User: The target is a bacterial cytochrome c: MKRLLPLLLLLAVAPLNAADHSHEHADAPAMEHRKPITLSAEEKAHIHLEMRLFLAGTQKIVTGIAANDMKLVTAAASSLGMAAAHEVPAGLRARLPLEFKKLGQATHQGFDDLARDADSLADANHALRQLGQVMSNCVSCHAMYRLEARAGGK

The starting binder is a nanobody: QVQLQESGGGLVQAGDSLRLSCAASGRTSFIDAMGWFRQAPGKEREFVAGITLSDDRTHYADFVKGRFTISRDNVKNTVYLQMNSLKPEDTAVYYCAALIWLYLGDFTGNYLIWGQGTQVTVSS

Backbone model:
Amino acid sequence: MKRLLPLLLLLAVAPLNAADHSHEHADAPAMEHRKPITLSAEEKAHIHLEMRLFLAGTQKIVTGIAANDMKLVTAAASSLGMAAAHEVPAGLRARLPLEFKKLGQATHQGFDDLARDADSLADANHALRQLGQVMSNCVSCHAMYRLEARAGGK
Amino acid sequence: QVQLQESGGGLVQAGDSLRLSCAASGRTSFIDAMGWFRQAPGKEREFVAGITLSDDRTHYADFVKGRFTISRDNVKNTVYLQMNSLKPEDTAVYYCAALIWLYLGDFTGNYLIWGQGTQVTVSS
Repeated sequence: MKRLLPLLLLLAVAPLNAADHSHEHADAPAMEHRKPITLSAEEKAHIHLEMRLFLAGTQKIVTGIAANDMKLVTAAASSLGMAAAHEVPAGLRARLPLEFKKLGQATHQGFDDLARDADSLADANHALRQLGQVMSNCVSCHAMYRLEARAGGK
Repeated sequence: QVQLQESGGGLVQAGDSLRLSCAASGRTSFIDAMGWFRQAPGKEREFVAGITLSDDRTHYADFVKGRFTISRDNVKNTVYLQMNSLKPEDTAVYYCAALIWLYLGDFTGNYLIWGQGTQVTVSS
């Protein structure tokens, strides 16, 4: 009885279907609307590492804002800026959808703007508002796209 | 993106020395510290030594007991692990890793960038 309640909660919270809906993405339930981006295993790992670096860098920014350590905020935001964007291999970049790349550009530029303003203004509330604006790009991209491994690892 | 490549592993006898190298390629300006970890078969990966990139502060696991020394060459973007007086229990795959934030001085924190590892085998 109690174990059936957790299963009912999973079905209520995430309208995931049983495995018999497998591989019918054209028939997939409405709960998965994100566009697939098909990548090699190595390309997918590259993007996943970048996402972990964004998360770690965001932790530094939030902690720096809370401590009013605006030098930490500046350094952390700068590390996530356009210099990081230039590290994307040309082959991977060519496979990414245009809207994905626009959101990526806006994200990296937003971190550079945050770093610049944190350095010049040293205003923690301003940096926090800018972080919220940058994270709207993260939410948009994660609402729009999912990564998919290429069959055969290529 | 930053990539880490270890080298210098091999087969040696107990009492010998080895020097491991970790070359970092790409932008390293956001990295607080570099560390060495090791993993023997069937064991959990364990911290060996770490060094900060800003001021070369070092930290060692207790089992090192002055036998190993971590250092770096800022010009070459390379971190070294000098291993002296090697013992059979030092046999492991040695990994280089990068720590984005030395949070609260914890050299055993969350390392996010890893090399592929280099095998060190110490025969008795």

Where does it sit?

Expert: It lies against a helical surface. With each chain numbered sequentially, not by an antibody scheme, binder Gln1 meets target His46 and Leu49. CDR1 reaches target Ser79, Ala83, Ala84 and Glu87, while CDR3 covers target Leu53, Gln59, Lys60 and Thr63. All structures and outcomes here come from computation, not experiment.

User: In CDR1, Arg27 forms a salt bridge with target Glu87, hydrogen-bonds to the Ser79 backbone and touches Ala83 and Ala84. Does Arg27Trp gain or lose affinity?

Expert: It loses a great deal of predicted affinity. Tryptophan lies against both target alanines and Glu87, with a backbone hydrogen bond to the latter, but the salt bridge and Ser79 bond vanish. Bulk apparently cannot replace those polar links.

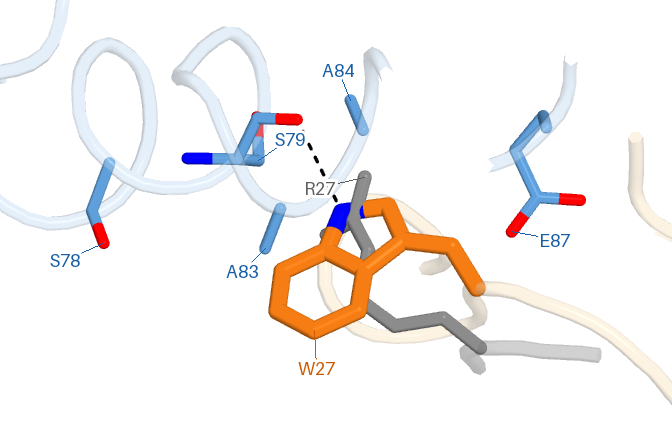
Arg27Trp near target Ser79, Ala83, Ala84 and Glu87, with the old side chain gray, the new one orange and target residues blue. These views use one predicted model apiece and draw its polar contacts as dashes; the text goes by what most predictions agree on, which may be fewer bonds.

User: Trp101 in CDR3 rests on target Gln59, Lys60 and Thr63. Does Trp101Leu affect binding?

Expert: It seems to: modelled binding weakens. Leucine keeps target Gln59 and Lys60 but misses Thr63, probably because it spans less of the helix than a flat ring does.

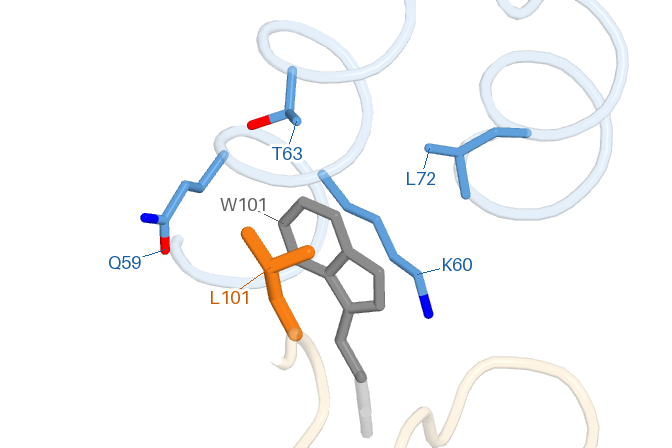
Trp101Leu beside target Gln59, Lys60, Thr63 and Leu72.

User: Asp32 in CDR1 only grazes target Lys60. How does Asp32Ser compare with the running best?

Expert: It probably underperforms by a wide margin, and no reliable bound arrangement is predicted. The negative charge may matter near that lysine even without close contact.

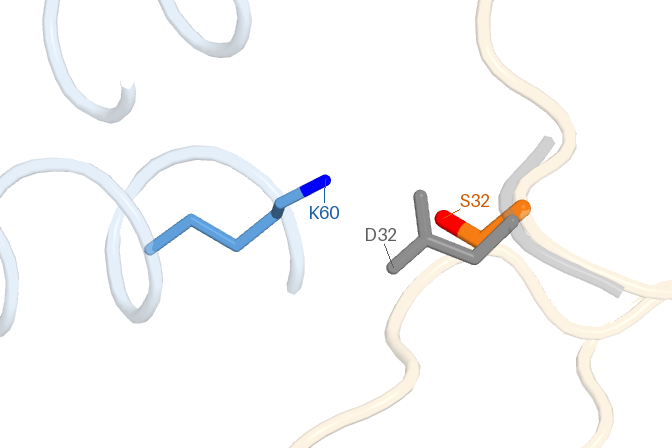
Asp32Ser overlaid on the earlier design's pose, near target Lys60.

User: Leu112 in CDR3 leans on target Leu53. How would you rate Leu112Asp?

Expert: Most likely very harmful to predicted binding. The nanobody cannot be placed with confidence, plausibly because a carboxylate is costly to bury against a hydrophobic side chain.

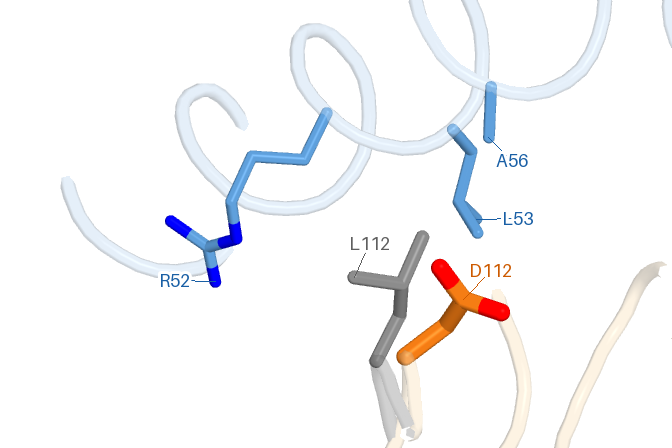
Leu112Asp overlaid on the earlier design's pose, near target Arg52, Leu53 and Ala56.

User: Its neighbour Ile113 just brushes target Leu49. Does Ile113Leu improve the fit?

Expert: No, computed binding worsens. Leucine does settle against target Leu49, and binder Leu112 picks up target Arg52, so the contacts do not explain the loss.

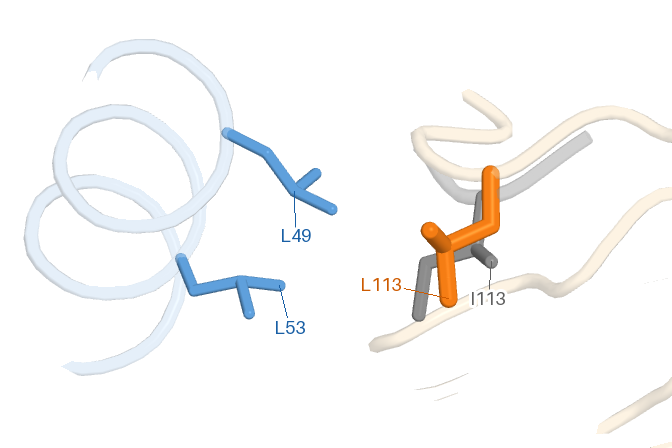
Ile113Leu with target Leu49 and Leu53.

User: Ile100 in CDR3 touches target Leu53 and makes a backbone hydrogen bond to Lys60. Does Ile100Trp raise or lower affinity?

Expert: It lowers the expected affinity. Tryptophan keeps both interactions but finds no new partner, so its extra bulk may be awkward to accommodate.

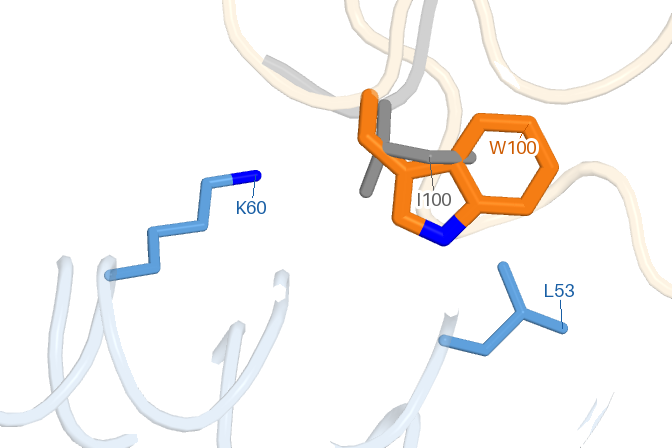
Ile100Trp with target Leu53 and Lys60.

User: Phe30 in CDR1 sits against target Ser79. Does Phe30Tyr change binding?

Expert: It appears to: predicted binding improves, and this variant replaces the starting design as the running best. Tyrosine contacts target Leu53 instead. Binder Leu112 and Ile113 gain contacts with target Arg52 and Leu49, though binder Arg27 loses target Ala84. The hydroxyl makes no evident hydrogen bond to the target, so the benefit may come from the ring's more hydrophobic partner.

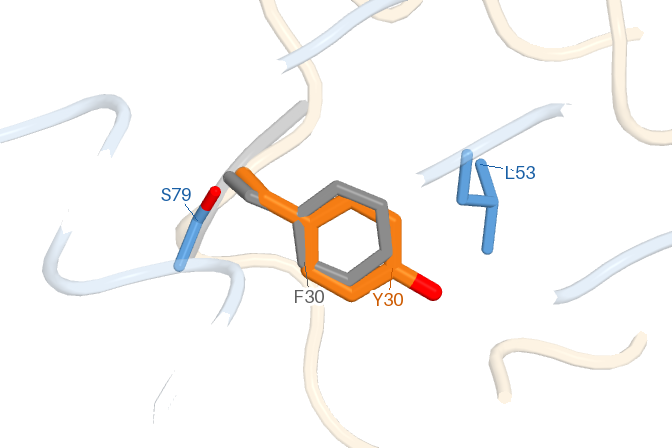
Phe30Tyr with target Leu53 and Ser79.

User: With Tyr30 carried forward, binder Asp32 still hardly reaches target Lys60. How does Asp32Gln compare?

Expert: It is predicted to fall far below the running best, with no dependable placement on the target. Glutamine is polar but neutral, like serine, which again suggests that the charge matters.

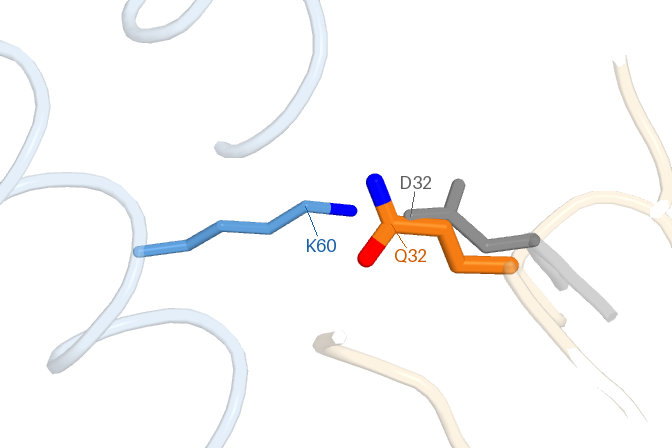
Asp32Gln near target Lys60.

User: Binder Trp101 still covers target Gln59, Lys60 and Thr63. Rate Trp101Leu now that Tyr30 is present.

Expert: Strongly harmful, the predictions suggest. Leucine again misses target Thr63, and binder Arg27 and Ile113 lose target Ala83 and Leu49. There are gains: binder Asp32 forms a salt bridge and Tyr30 a backbone hydrogen bond with target Lys60, while binder Ile100 reaches target Ala56. These apparently cannot offset the lost packing.

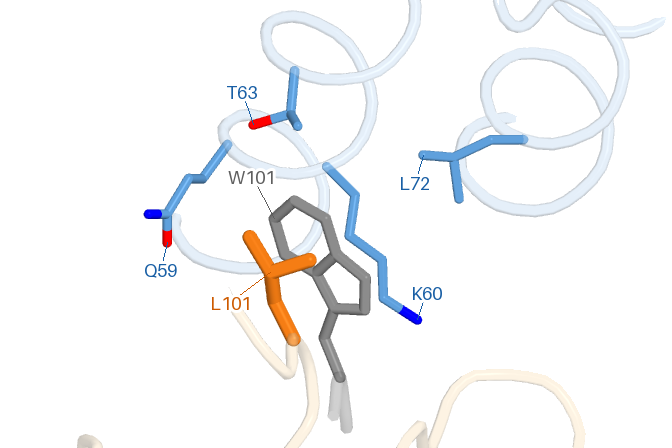
Trp101Leu among target Gln59, Lys60, Thr63 and Leu72.

User: Does Trp101Phe improve complementarity with that same patch of target Gln59, Lys60 and Thr63?

Expert: Yes, modelled binding improves, and Phe101 joins Tyr30 in the running best. Phenylalanine keeps the whole patch, and the binder gains the same Asp32, Tyr30 and Ile100 interactions as with leucine. Those gains alone therefore cannot explain the result. A compact ring probably lets the loops settle while still reaching target Thr63.

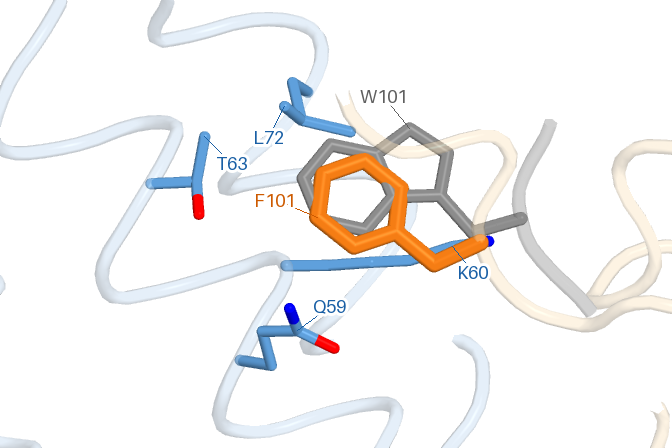
Trp101Phe among target Gln59, Lys60, Thr63 and Leu72.

User: Binder Asp32 now has a salt bridge to target Lys60. Does the Asp32Tyr variant gain or lose affinity?

Expert: Its predicted affinity drops sharply, and no convincing complex emerges. A large neutral ring cannot supply the charge pairing and may also crowd the site.

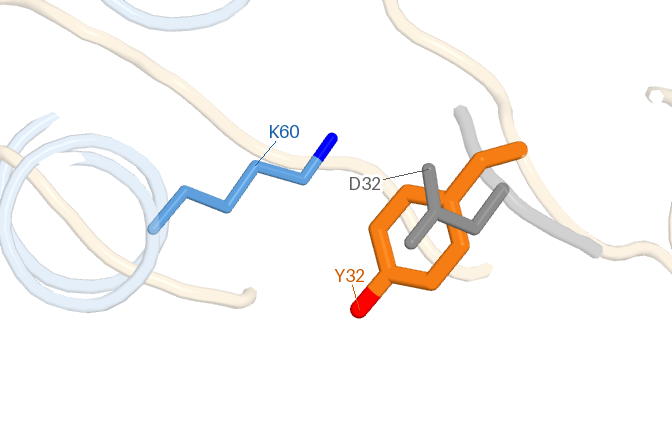
Asp32Tyr overlaid on the earlier design's pose, near target Lys60.

User: Does replacing that salt-bridging aspartate with something small, Asp32Ser, affect binding in this background?

Expert: It seems to: computed binding weakens greatly. This time the complex holds together, but serine scarcely reaches target Lys60, and contacts with target Ala83 and Leu49 from binder Arg27 and Ile113 disappear. Since small and large replacements both suffer, lost charge is a likelier cause than crowding.

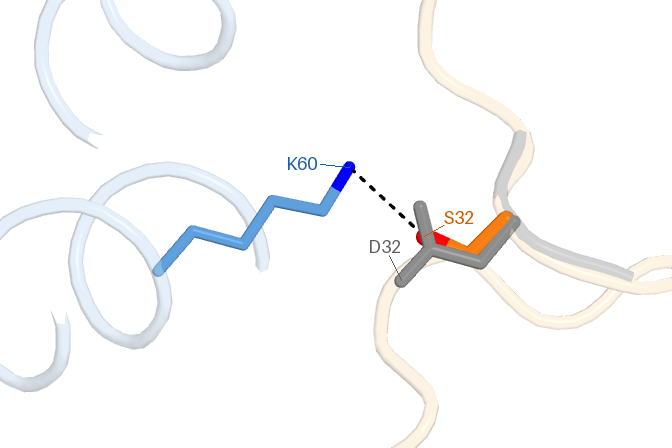
Asp32Ser near target Lys60.

User: Binder Arg27 pairs with target Glu87, bonds to the Ser79 backbone and lies along Ala83 and Ala84. Evaluate Arg27Lys against the running best.

Expert: It is expected to underperform. Lysine keeps the charge but holds no stable contact with the target, and binder Gln1 lets go of target His46. Arginine's longer reach and branched guanidinium group probably allow it to link Glu87 and Ser79, which neither lysine nor tryptophan does.

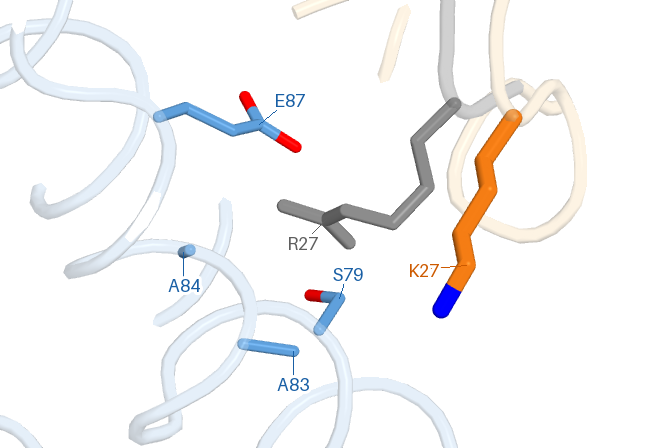
Arg27Lys with target Ser79, Ala83, Ala84 and Glu87.

User: Binder Phe101 lies across target Gln59, Lys60 and Thr63. How does Phe101Asn rate as a substitution?

Expert: Very harmful to predicted binding. Asparagine hydrogen-bonds to target Gln59 and still touches Lys60, but loses Thr63. The new polar bond seems a poor exchange for a broad aromatic face.

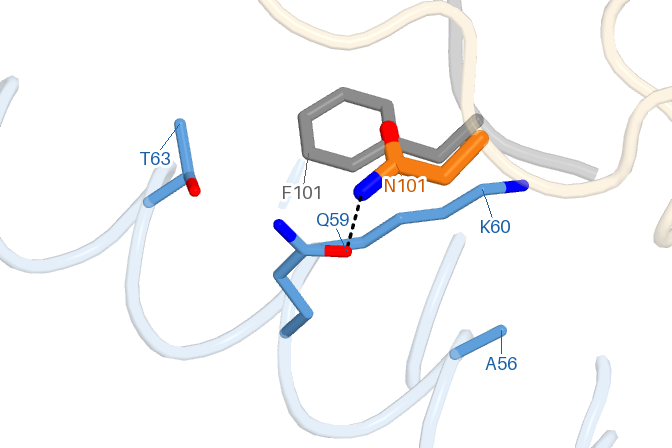
Phe101Asn with target Ala56, Gln59, Lys60 and Thr63.

User: With binder Asp32 paired to target Lys60, does Asp32Gln improve the interface?

Expert: No, binding is predicted to be much worse, again without a trustworthy bound structure. An amide can form hydrogen bonds, but presumably cannot stand in for a carboxylate opposite the lysine.

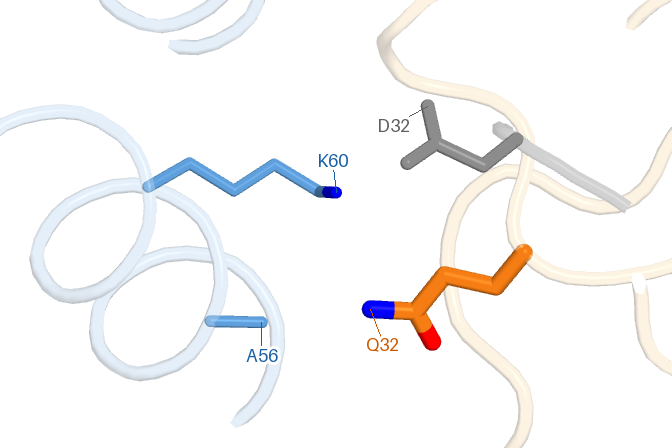
Asp32Gln near target Ala56 and Lys60.

User: Binder Tyr30 contacts target Leu53 and makes a backbone hydrogen bond to Lys60. Does Tyr30Lys gain or lose affinity?

Expert: It loses predicted affinity. Lysine keeps the backbone bond and adds a salt bridge to target Glu87, but leaves Leu53. Binder Gln1 loses its hydrogen bond to target His46 and its contact with Leu49, and binder Arg27 fits less closely against Glu87. The lysine may be competing for an acid that already has a partner, while giving up useful ring packing.

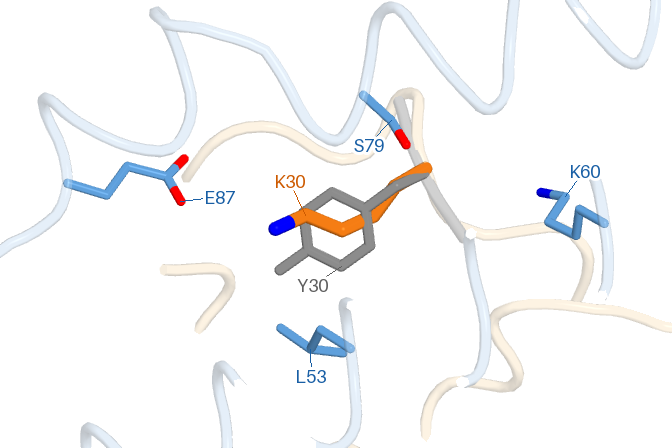
Tyr30Lys with target Leu53, Lys60, Ser79 and Glu87.

User: Which design is best overall?

Expert: The variant carrying Phe30Tyr and Trp101Phe, which is predicted to bind far better than the start and has a confidently modelled interface.

Its sequence is: QVQLQESGGGLVQAGDSLRLSCAASGRTSYIDAMGWFRQAPGKEREFVAGITLSDDRTHYADFVKGRFTISRDNVKNTVYLQMNSLKPEDTAVYYCAALIFLYLGDFTGNYLIWGQGTQVTVSS

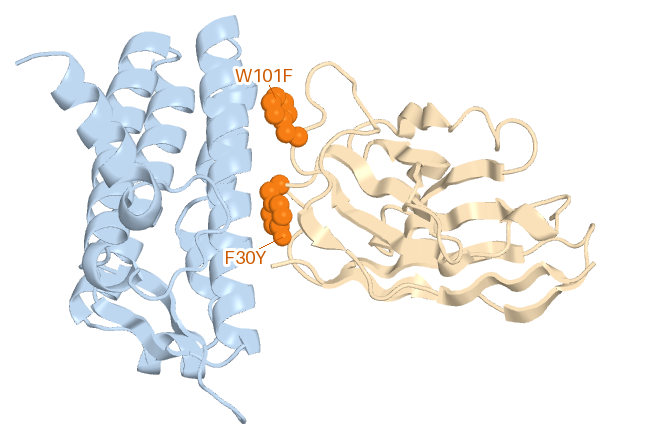
The whole final complex, with the target pale blue, the binder pale orange and the side chains changed by Phe30Tyr and Trp101Phe as orange spheres.

User: What does this target want from a binder?

Expert: The predictions favor matched charges in CDR1: arginine at binder position 27, linking target Glu87 and the Ser79 backbone, and aspartate at 32, facing target Lys60. They also favor single aromatic rings, with binder Tyr30 on target Leu53 and binder Phe101 across target Gln59, Lys60 and Thr63.

Aliphatic CDR3 residues support these: Ile100 on target Leu53 and Ala56, Leu112 on target Arg52, and Ile113 on target Leu49. Binder Gln1 also meets target His46, Leu49 and Glu87, and binder Tyr103 touches target Thr63, though no substitution tests either.

The predictions argue against neutralizing position 32, putting an acid at 112, removing the ring at 30 or 101, or placing tryptophan at 27 or 100. Even the conservative Arg27Lys and Ile113Leu are disfavored, and a new hydrogen bond or salt bridge should be weighed against the packing it displaces.